# Shaping a Nanobody for a DUF3301 Protein

A tyrosine sits on a strand of our target, a DUF3301 domain-containing protein from Atopomonas. Nearby lie an aspartate-rich loop and hydrophobic side chains from a helix and neighboring strands. All structures and effects on binding described here come from calculation, not laboratory measurement.

Target sequence: MNLSLGHVAAFLLLGCGVAWWMRASSLRQAALLAARRRCERLDVQLLDQTIALNQLRVRRGDNGRWYIQRIYRFEFSADGSDRYPGTVELRGARQGTITMAPHRMPE

Starting nanobody: QVQLAESGGGLVQPGGSLRLSCSASGGDSPIFLMGWYRQAPGKQRELVASIFDGGGTRTNYADSVKGRFTISRDNVEKRVYLEMNNLKPEDTAVYYCNALNNDGKYWGQGTQVTVSS

Folding the sequences together gives this model.
């Protein structure tokens, strides 16, 4: 069995990439569930089966530690004939703010 | 909690006009959607008109009232108006003010509108 530095490096990079992809998918599902729960609470309909990552930023939390901020966009309907935007913020793995109808959509 | 107060209901002859007003007070979050629903005796509550305020003003009307009713909002005060023109007997109902913010959906107590000769 021949293990070179190139093989070890390639394995580590692939593993990191897979781990990153799996975490991103899990966080997207958490954001979707959070949006669905908020829409149910407000008695409005979540229109999209897809929630889209709109912004990704590195931020500093209240405890001085750094975290990755993810802002997802979704759409909802209040009476079945309309469509309004909303956002879900994730602070690392924690749910942050959910904003229905933000005045300025994140870019 | 958001508190809604309706006014302007009453009795009017067919073809007449009324103006409903709804004011909102309280609440920790900005209201992004206000509107009017109505419920006639023996029928389900239905949307009449709504006005959205989040990145631009948009209005939505039920097909039965398009061209006759106009919803508007006072940007300075948390108030919404429904101008009802060319009223018909089938418009007779209790009209409820409705508001949504990030924390909940809120309803007023309703105001009676009666269109009769």
């Amino acid at each position: 069995m021949n293990l070179s530095l190139g093989h070890v490096a390639a394995f580590l990079l692939l593993g990191c990439g897979v781990a990153w992809w799996m975490r991103a998918s899990s966080l997207r599902q958490a954001a979707l569930l959070a949006a669905r729960r908020r829409c149910e609470r407000l008695d409005v309909q979540l229109l999209d089966q897809t929630i889209a990552l709109n912004q990704l930023r590195v931020r500093r939390g209240d405890n001085g530690r750094w975290y990755i901020q993810r802002i997802y966009r979704f759409e909802f309907s209040a009476d079945g004939s309309d469509r309004y935007p909303g956002t879900v913020e994730l602070r690392g793995a924690r749910q942050g703010t959910i904003t229905m109808a933000p005045h300025r959509m994140p870019e | 909690q958001v508190q809604l107060a309706e006014s302007g209901g009453g009795l009017v002859q067919p073809g007449g006009s009324l103006r409903l007003s709804c004011s909102a007070s309280g609440g920790d979050s900005p209201i992004f959607l206000m509107g009017w629903y109505r419920q006639a005796p023996g029928k389900q509550r239905e949307l009449v008109a709504s006005i959205f305020d989040g990145g631009g003003t948009r209005t939505n009307y039920a097909d039965s009232v398009k061209g006759r009713f106009t919803i508007s909002r006072d940007n300075v005060e948390k108030r919404v108006y429904l101008e009802m023109n060319n009223l018909k007997p089938e418009d007779t109902a209790v009209y409820y003010c409705n508001a949504l913010n990030n924390d909940g959906k809120y309803w007023g107590q309703g105001t009676q509108v009666t269109v009769s000769s």

Numbering is sequential along each chain, not by an antibody scheme. Substitutions are always in the nanobody, and each candidate is compared with the working design, the best so far.

## 1. What does Leu100→Ile do?

Leu100, in CDR3, grazes the target's Val44 and Ala78. Predicted binding is essentially unchanged, so leucine stays. Isoleucine packs against target Leu42, apparently trading one modest hydrophobic contact for another.

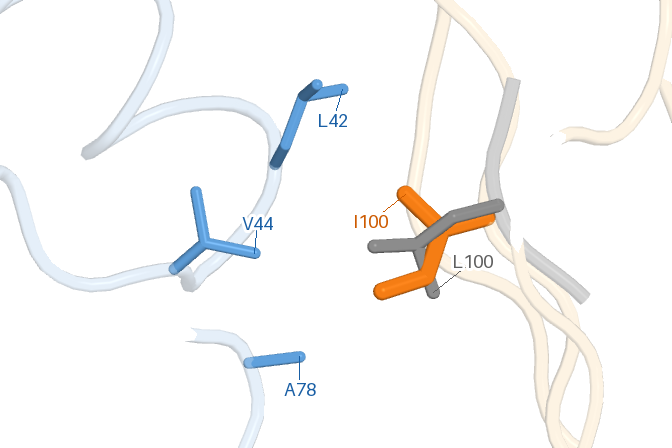
Leu100→Ile beside Leu42, Val44 and Ala78, with the old side chain gray, the new one orange and target residues blue. These views use one predicted model apiece and draw its polar contacts as dashes; only those that persist from model to model count as bonds in the text.

## 2. How does Gly56→Glu fare?

Gly56, in CDR2, has no lasting contact with the target. The substitution is favored by the calculation and enters the working design. Glutamate finds no steady partner either, so contacts do not explain the gain.

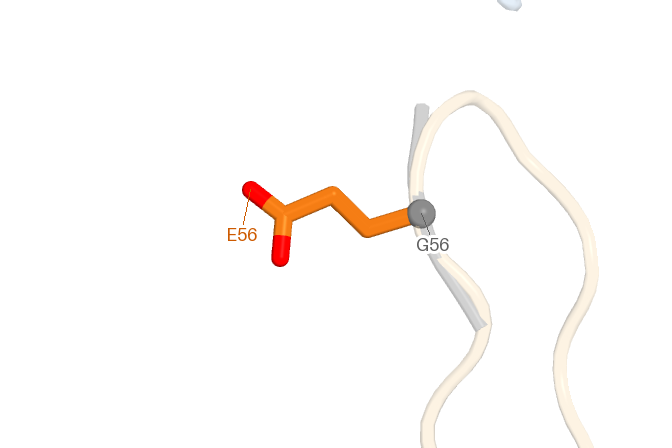
Gly56→Glu, with no target residue close enough to draw.

## 3. What follows from Leu33→Val, Ser50→His and Asn102→Gly?

Leu33 in CDR1 packs against target Tyr84, which Ser50 in CDR2 brushes. Asn102 in CDR3 hydrogen-bonds with target Arg38 and Met100. The predicted loss is large, and no reliable complex emerges. Shortening two contacting side chains may remove support, while histidine may crowd Tyr84.

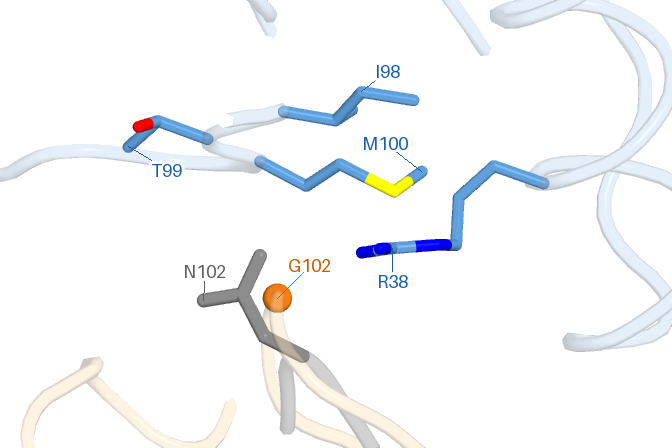
Asn102→Gly near target Arg38, Ile98, Thr99 and Met100.

## 4. What about Ser50→Trp, Phe52→Ile and Arg58→Glu?

In CDR2, Ser50 lies beside target Tyr84, Phe52 packs against Tyr84 and Ala101, and Arg58 hydrogen-bonds to the Arg83 backbone. The calculation strongly disfavors this candidate, leaving its placement uncertain. Plausible causes include tryptophan's bulk, the lost ring and a new negative charge near the acidic loop.

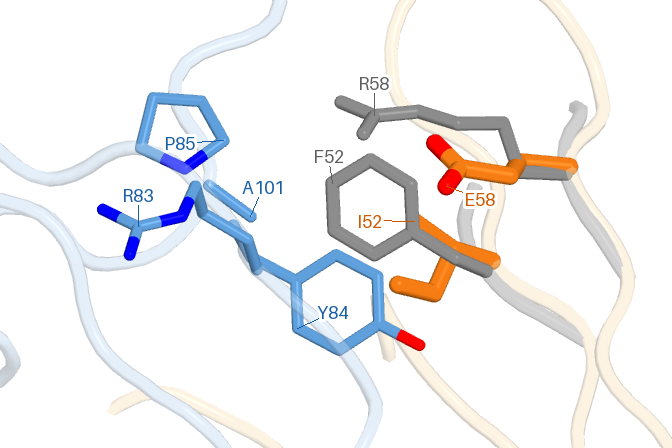
Phe52→Ile and Arg58→Glu laid onto the earlier pose, near target Arg83, Tyr84 and Ala101.

## 5. How do Phe52→Met, Arg58→Tyr and Lys105→Arg compare?

Phe52 and Arg58 hold the target around Tyr84, while Lys105 in CDR3 forms a salt bridge with target Asp43. Together the substitutions are predicted to weaken binding greatly. Met52 and Tyr58 reach target Arg104, and Arg105 bonds to the backbone of Leu42, Asp43 and Ala78. These additions apparently cannot offset losing the Arg83 bond, the salt bridge and the packing by nanobody Leu33 and Asn102.

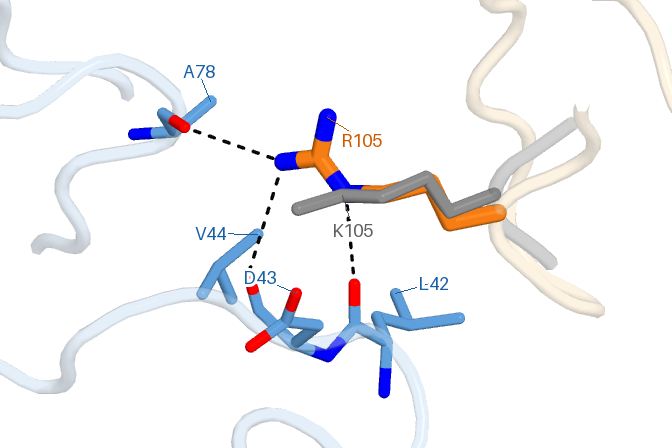
Lys105→Arg beside target Leu42, Asp43, Val44 and Ala78.

## 6. What happens with Asp53→Thr, Glu56→Gly and Arg58→Tyr?

Within CDR2, Asp53 skims target His103, Glu56 has no steady partner, and Arg58 bonds to the Arg83 backbone. This combination is computed to be very unfavorable, with no dependable binding geometry. It undoes the earlier gain at 56 and removes arginine's hydrogen-bonding group, and both may matter.

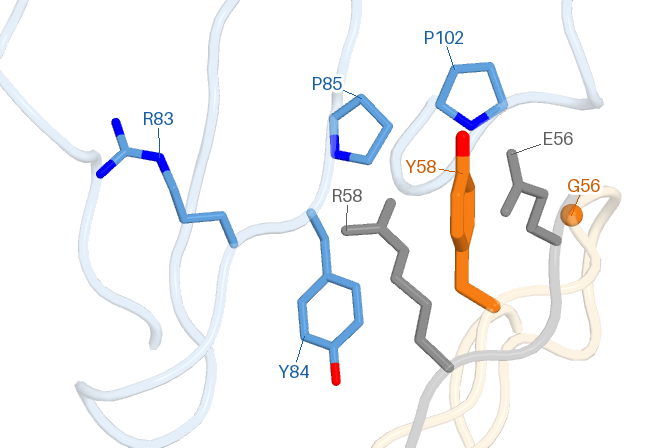
Arg58→Tyr and Glu56→Gly, with target Arg83, Tyr84, Pro85 and Pro102.

## 7. Where do Asp53→Gln, Asp103→Glu and Lys105→His lead?

Asp53 lies at the edge of target His103. In CDR3, the Asp103 backbone bonds to target Arg41, and Lys105 pairs with Asp43. A large predicted loss follows, without a convincing complex. Mostly uncharged histidine is probably a poor partner for Asp43, though the other substitutions could be responsible.

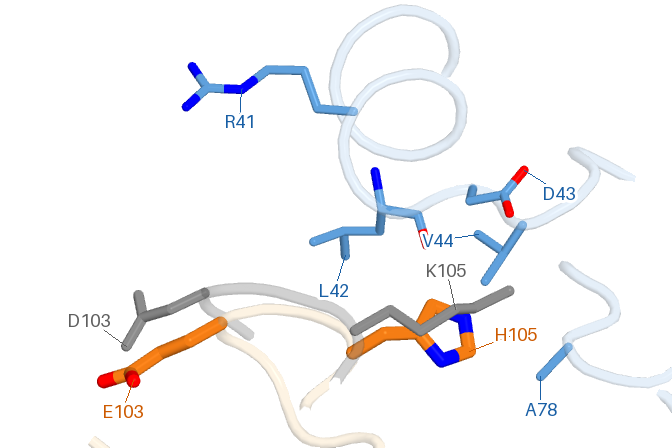
Lys105→His and Asp103→Glu near target Arg41, Leu42 and Asp43.

## 8. What comes of Phe52→Leu, Asn102→Tyr and Lys105→Arg?

Phe52 rests on target Tyr84 and Ala101, Asn102 bonds with Arg38 and Met100, and Lys105 meets Asp43. The candidate is heavily disfavored by the calculation, which cannot place it confidently. Leucine lacks phenylalanine's flat face, and tyrosine may be too bulky beside Met100.

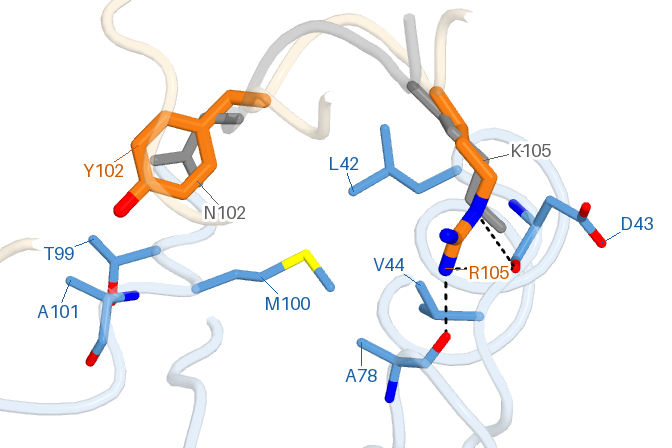
Asn102→Tyr and Lys105→Arg near target Asp43, Ala78, Thr99 and Met100.

## 9. Do Asp28→Thr, Asn101→Asp and Lys105→Asn change anything?

Asp28 in CDR1 has no steady contact, Asn101 in CDR3 grazes target Leu42, and Lys105 bridges to Asp43. Predicted binding stays level, and the working design is kept. Asn105 packs against Leu42 and bonds to its backbone, while nanobody Leu100 settles against Val44. The salt bridge therefore seems replaceable.

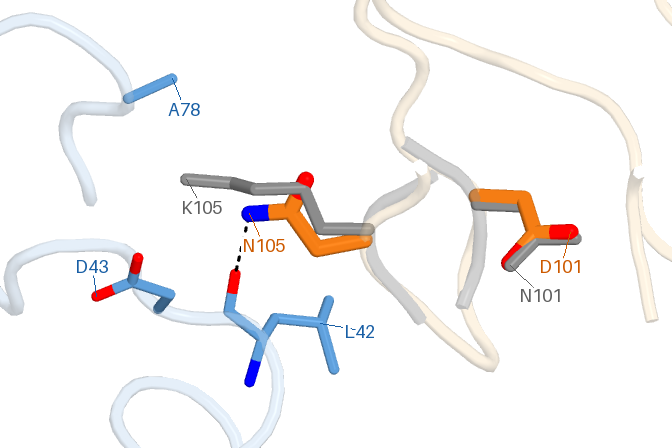
Lys105→Asn and Asn101→Asp near target Leu42, Asp43 and Ala78.

## 10. What is the effect of Arg58→Lys, Leu100→Ile and Gly104→Thr?

Arg58 bonds to the target's Arg83 backbone. In CDR3, Leu100 lightly touches Val44 and Ala78, and Gly104 brushes Leu42. The set is predicted to weaken binding sharply. Lys58 packs against Tyr84 without the backbone bond, Ile100 meets Leu42, and Lys105 stops packing on Asp43. Since Ile100 alone is neutral, suspicion falls on the lost bond or on threonine constraining the loop.

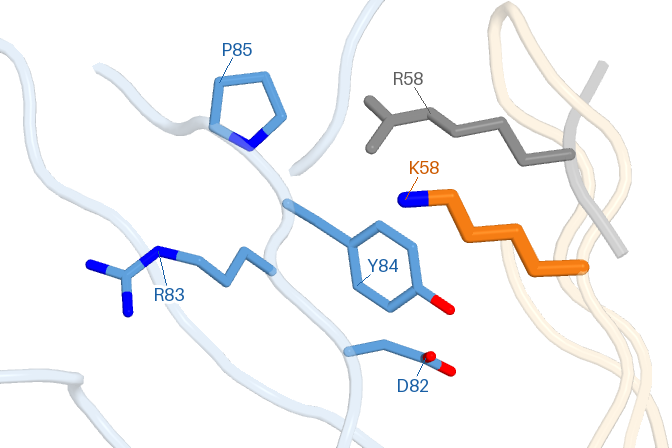
Arg58→Lys beside target Asp82, Arg83, Tyr84 and Pro85.

## 11. How do Thr57→Ile, Asn102→Gln and Lys105→Arg fare?

Thr57 in CDR2 has no steady partner, Asn102 bonds with target Arg38 and Met100, and Lys105 pairs with Asp43. The result is a predicted gain, and all three are carried forward.

Ile57 makes no lasting contact, and Gln102 keeps Met100 but releases Arg38. Arg105 gives up the salt bridge, instead packing against Asp43 and Ala78 and bonding to their backbones. Elsewhere, nanobody Tyr37 bonds to the Ala78 backbone and Leu100 packs against Leu42 and Val44, while Asn60 releases Asp79. Arginine's broad hydrogen-bonding tip may help seat CDR3, but no substitution is isolated, and Arg105 also appears in two unfavorable candidates.

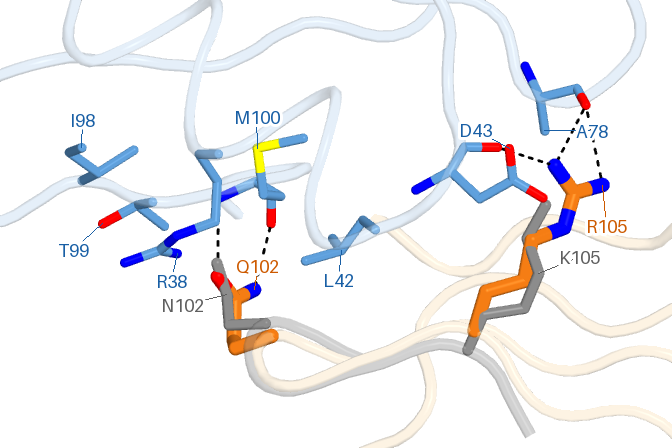
Asn102→Gln and Lys105→Arg near target Arg38, Asp43, Ala78 and Met100.

## 12. What do Arg58→Ser, Asn101→Lys and Gly104→Thr do?

Arg58 now packs against target Tyr84 as well as bonding to Arg83, while Asn101 and Gly104 skim Leu42. The calculation finds this far less favorable and yields no trustworthy arrangement. Serine is probably too short to replace arginine, though Thr104 is again a suspect.

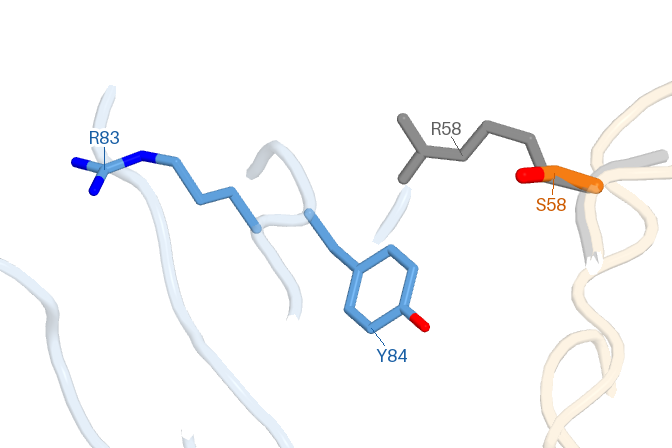
Arg58→Ser laid onto the earlier pose, beside target Arg83 and Tyr84.

## 13. What follows from Phe32→Tyr, Gly54→Arg and Gly55→Ala?

Phe32 in CDR1 nestles against target Phe76, Met100 and Ala101. In CDR2, Gly54 skirts Ala101 through His103, and the Gly55 backbone bonds to His103. Binding is predicted to weaken greatly, with the complex poorly defined. A hydroxyl may not suit the hydrophobic patch, and the loop may need its glycines to turn.

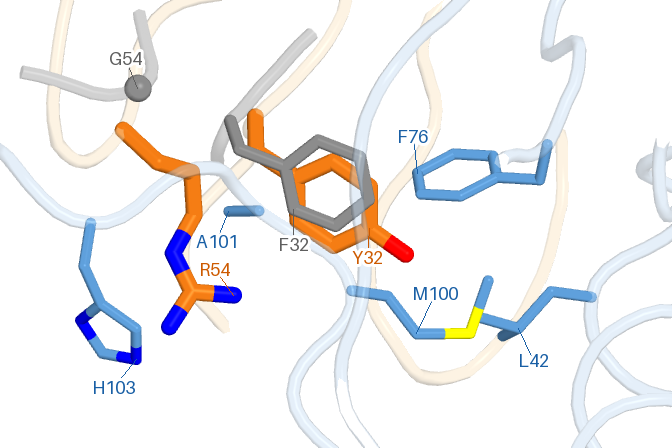
Phe32→Tyr and Gly54→Arg near target Phe76, Met100, Ala101 and His103.

## 14. What about Phe52→Val, Gly55→Arg and Leu100→Pro?

Phe52 lies against target Tyr84 and Ala101, Gly55 bonds to His103, and Leu100 packs against Leu42 and Val44. The predicted loss is severe, and no credible placement results. Valine likely leaves a gap, while arginine and proline could distort their loops.

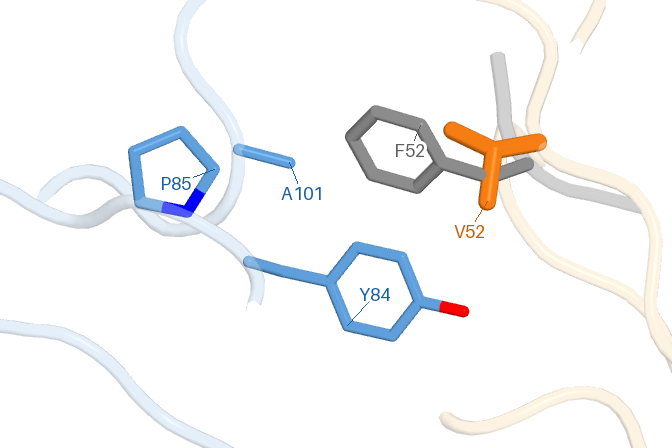
Phe52→Val laid onto the earlier pose, near target Tyr84, Pro85 and Ala101.

## 15. How do Ser50→Thr, Gly54→Glu and Arg105→Lys compare?

Ser50 brushes target Asp82 and Tyr84, Gly54 skirts Ala101 through His103, and Arg105 holds Asp43 and Ala78. This candidate is strongly disfavored by the calculation, its orientation unresolved. Lysine serves in earlier working designs, so crowding at 50 or 54 seems the likelier cause.

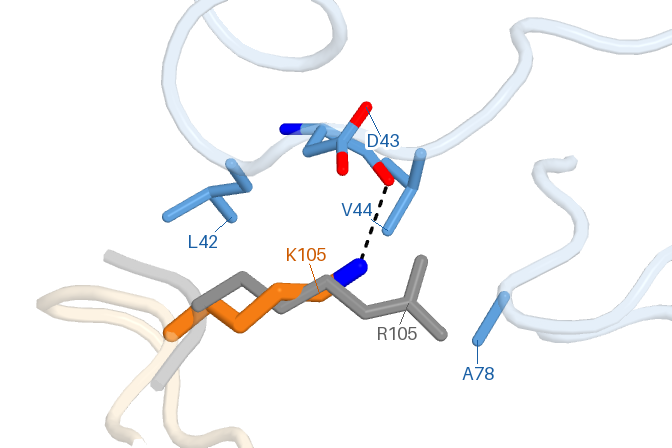
Arg105→Lys beside target Leu42, Asp43, Val44 and Ala78.

## 16. What happens with Leu33→Tyr, Leu100→Ile and Asn101→Asp?

Leu33 packs against target Tyr84, Leu100 meets Leu42 and Val44, and Asn101 grazes Leu42. The combination is computed to be favorable and becomes the working design.

Tyr33 spans Ala78 and Tyr84, Ile100 keeps Leu42, and Asp101 remains peripheral. Nanobody Phe32 adds Leu42 and Asn60 regains Asp79, although the Tyr37 and Gly55 hydrogen bonds and Arg58's packing disappear. The larger ring at 33 plausibly fills space, since the other two substitutions appear earlier in neutral candidates, but it is never tested alone.

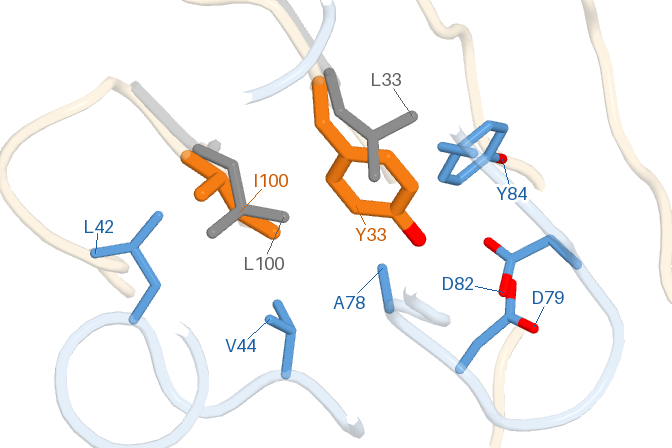
Leu33→Tyr and Leu100→Ile near target Leu42, Val44, Ala78 and Tyr84.

## 17. What comes of Arg58→Pro, Asp101→Glu and Arg105→Asn?

Arg58 bonds to the target's Arg83 backbone, Asp101 skims Leu42, and Arg105 bonds to the Asp43 and Ala78 backbones. A large predicted loss results, with no reliable complex. Asn105 is tolerated in candidate 9, which points toward proline removing the Arg83 bond and perhaps bending CDR2.

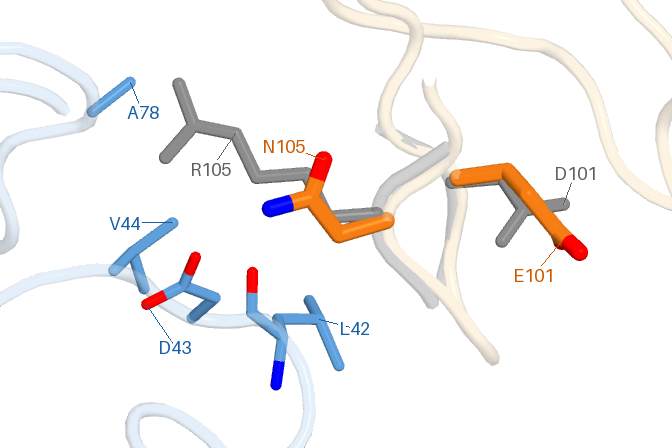
Arg105→Asn and Asp101→Glu laid onto the earlier pose, near target Leu42, Asp43 and Ala78.

## What the predictions favor

Candidate 16 is the best overall, with a confidently modelled interface and far stronger predicted binding than the start. It carries Leu33→Tyr, Gly56→Glu, Thr57→Ile, Leu100→Ile, Asn101→Asp, Asn102→Gln and Lys105→Arg.

Final nanobody: QVQLAESGGGLVQPGGSLRLSCSASGGDSPIFYMGWYRQAPGKQRELVASIFDGGEIRTNYADSVKGRFTISRDNVEKRVYLEMNNLKPEDTAVYYCNAIDQDGRYWGQGTQVTVSS

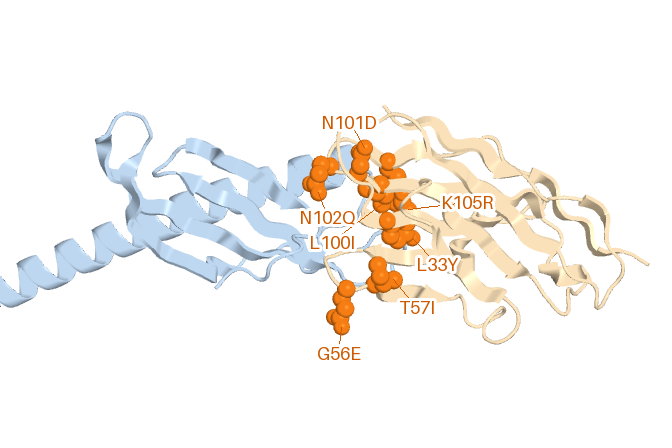
The final complex, with the target pale blue, the nanobody pale orange and substituted side chains as orange spheres.

The predictions favor aromatic rings on the target's hydrophobic surfaces: nanobody Tyr33 and Phe52 around Tyr84, and Phe32 against Leu42, Phe76, Met100 and Ala101. Leucine or isoleucine at nanobody position 100 suits target Leu42.

Polar side chains in the favored design largely address the target's backbone: Arg58 to Arg83, Gln102 to Met100, and Arg105 to Asp43 and Ala78. The framework meets the acidic loop, with Asn60 bonding to target Asp79 and Ser81, and Tyr37 and Leu47 packing against Asp79. Glutamate is favored at 56 for reasons the contacts leave open.

Above all, the predictions argue against replacing nanobody Phe52 or Arg58, and against enlarging Ser50 or glycines 54, 55 and 104. Every candidate that does so shows a large predicted loss, though always with other substitutions that may share the blame.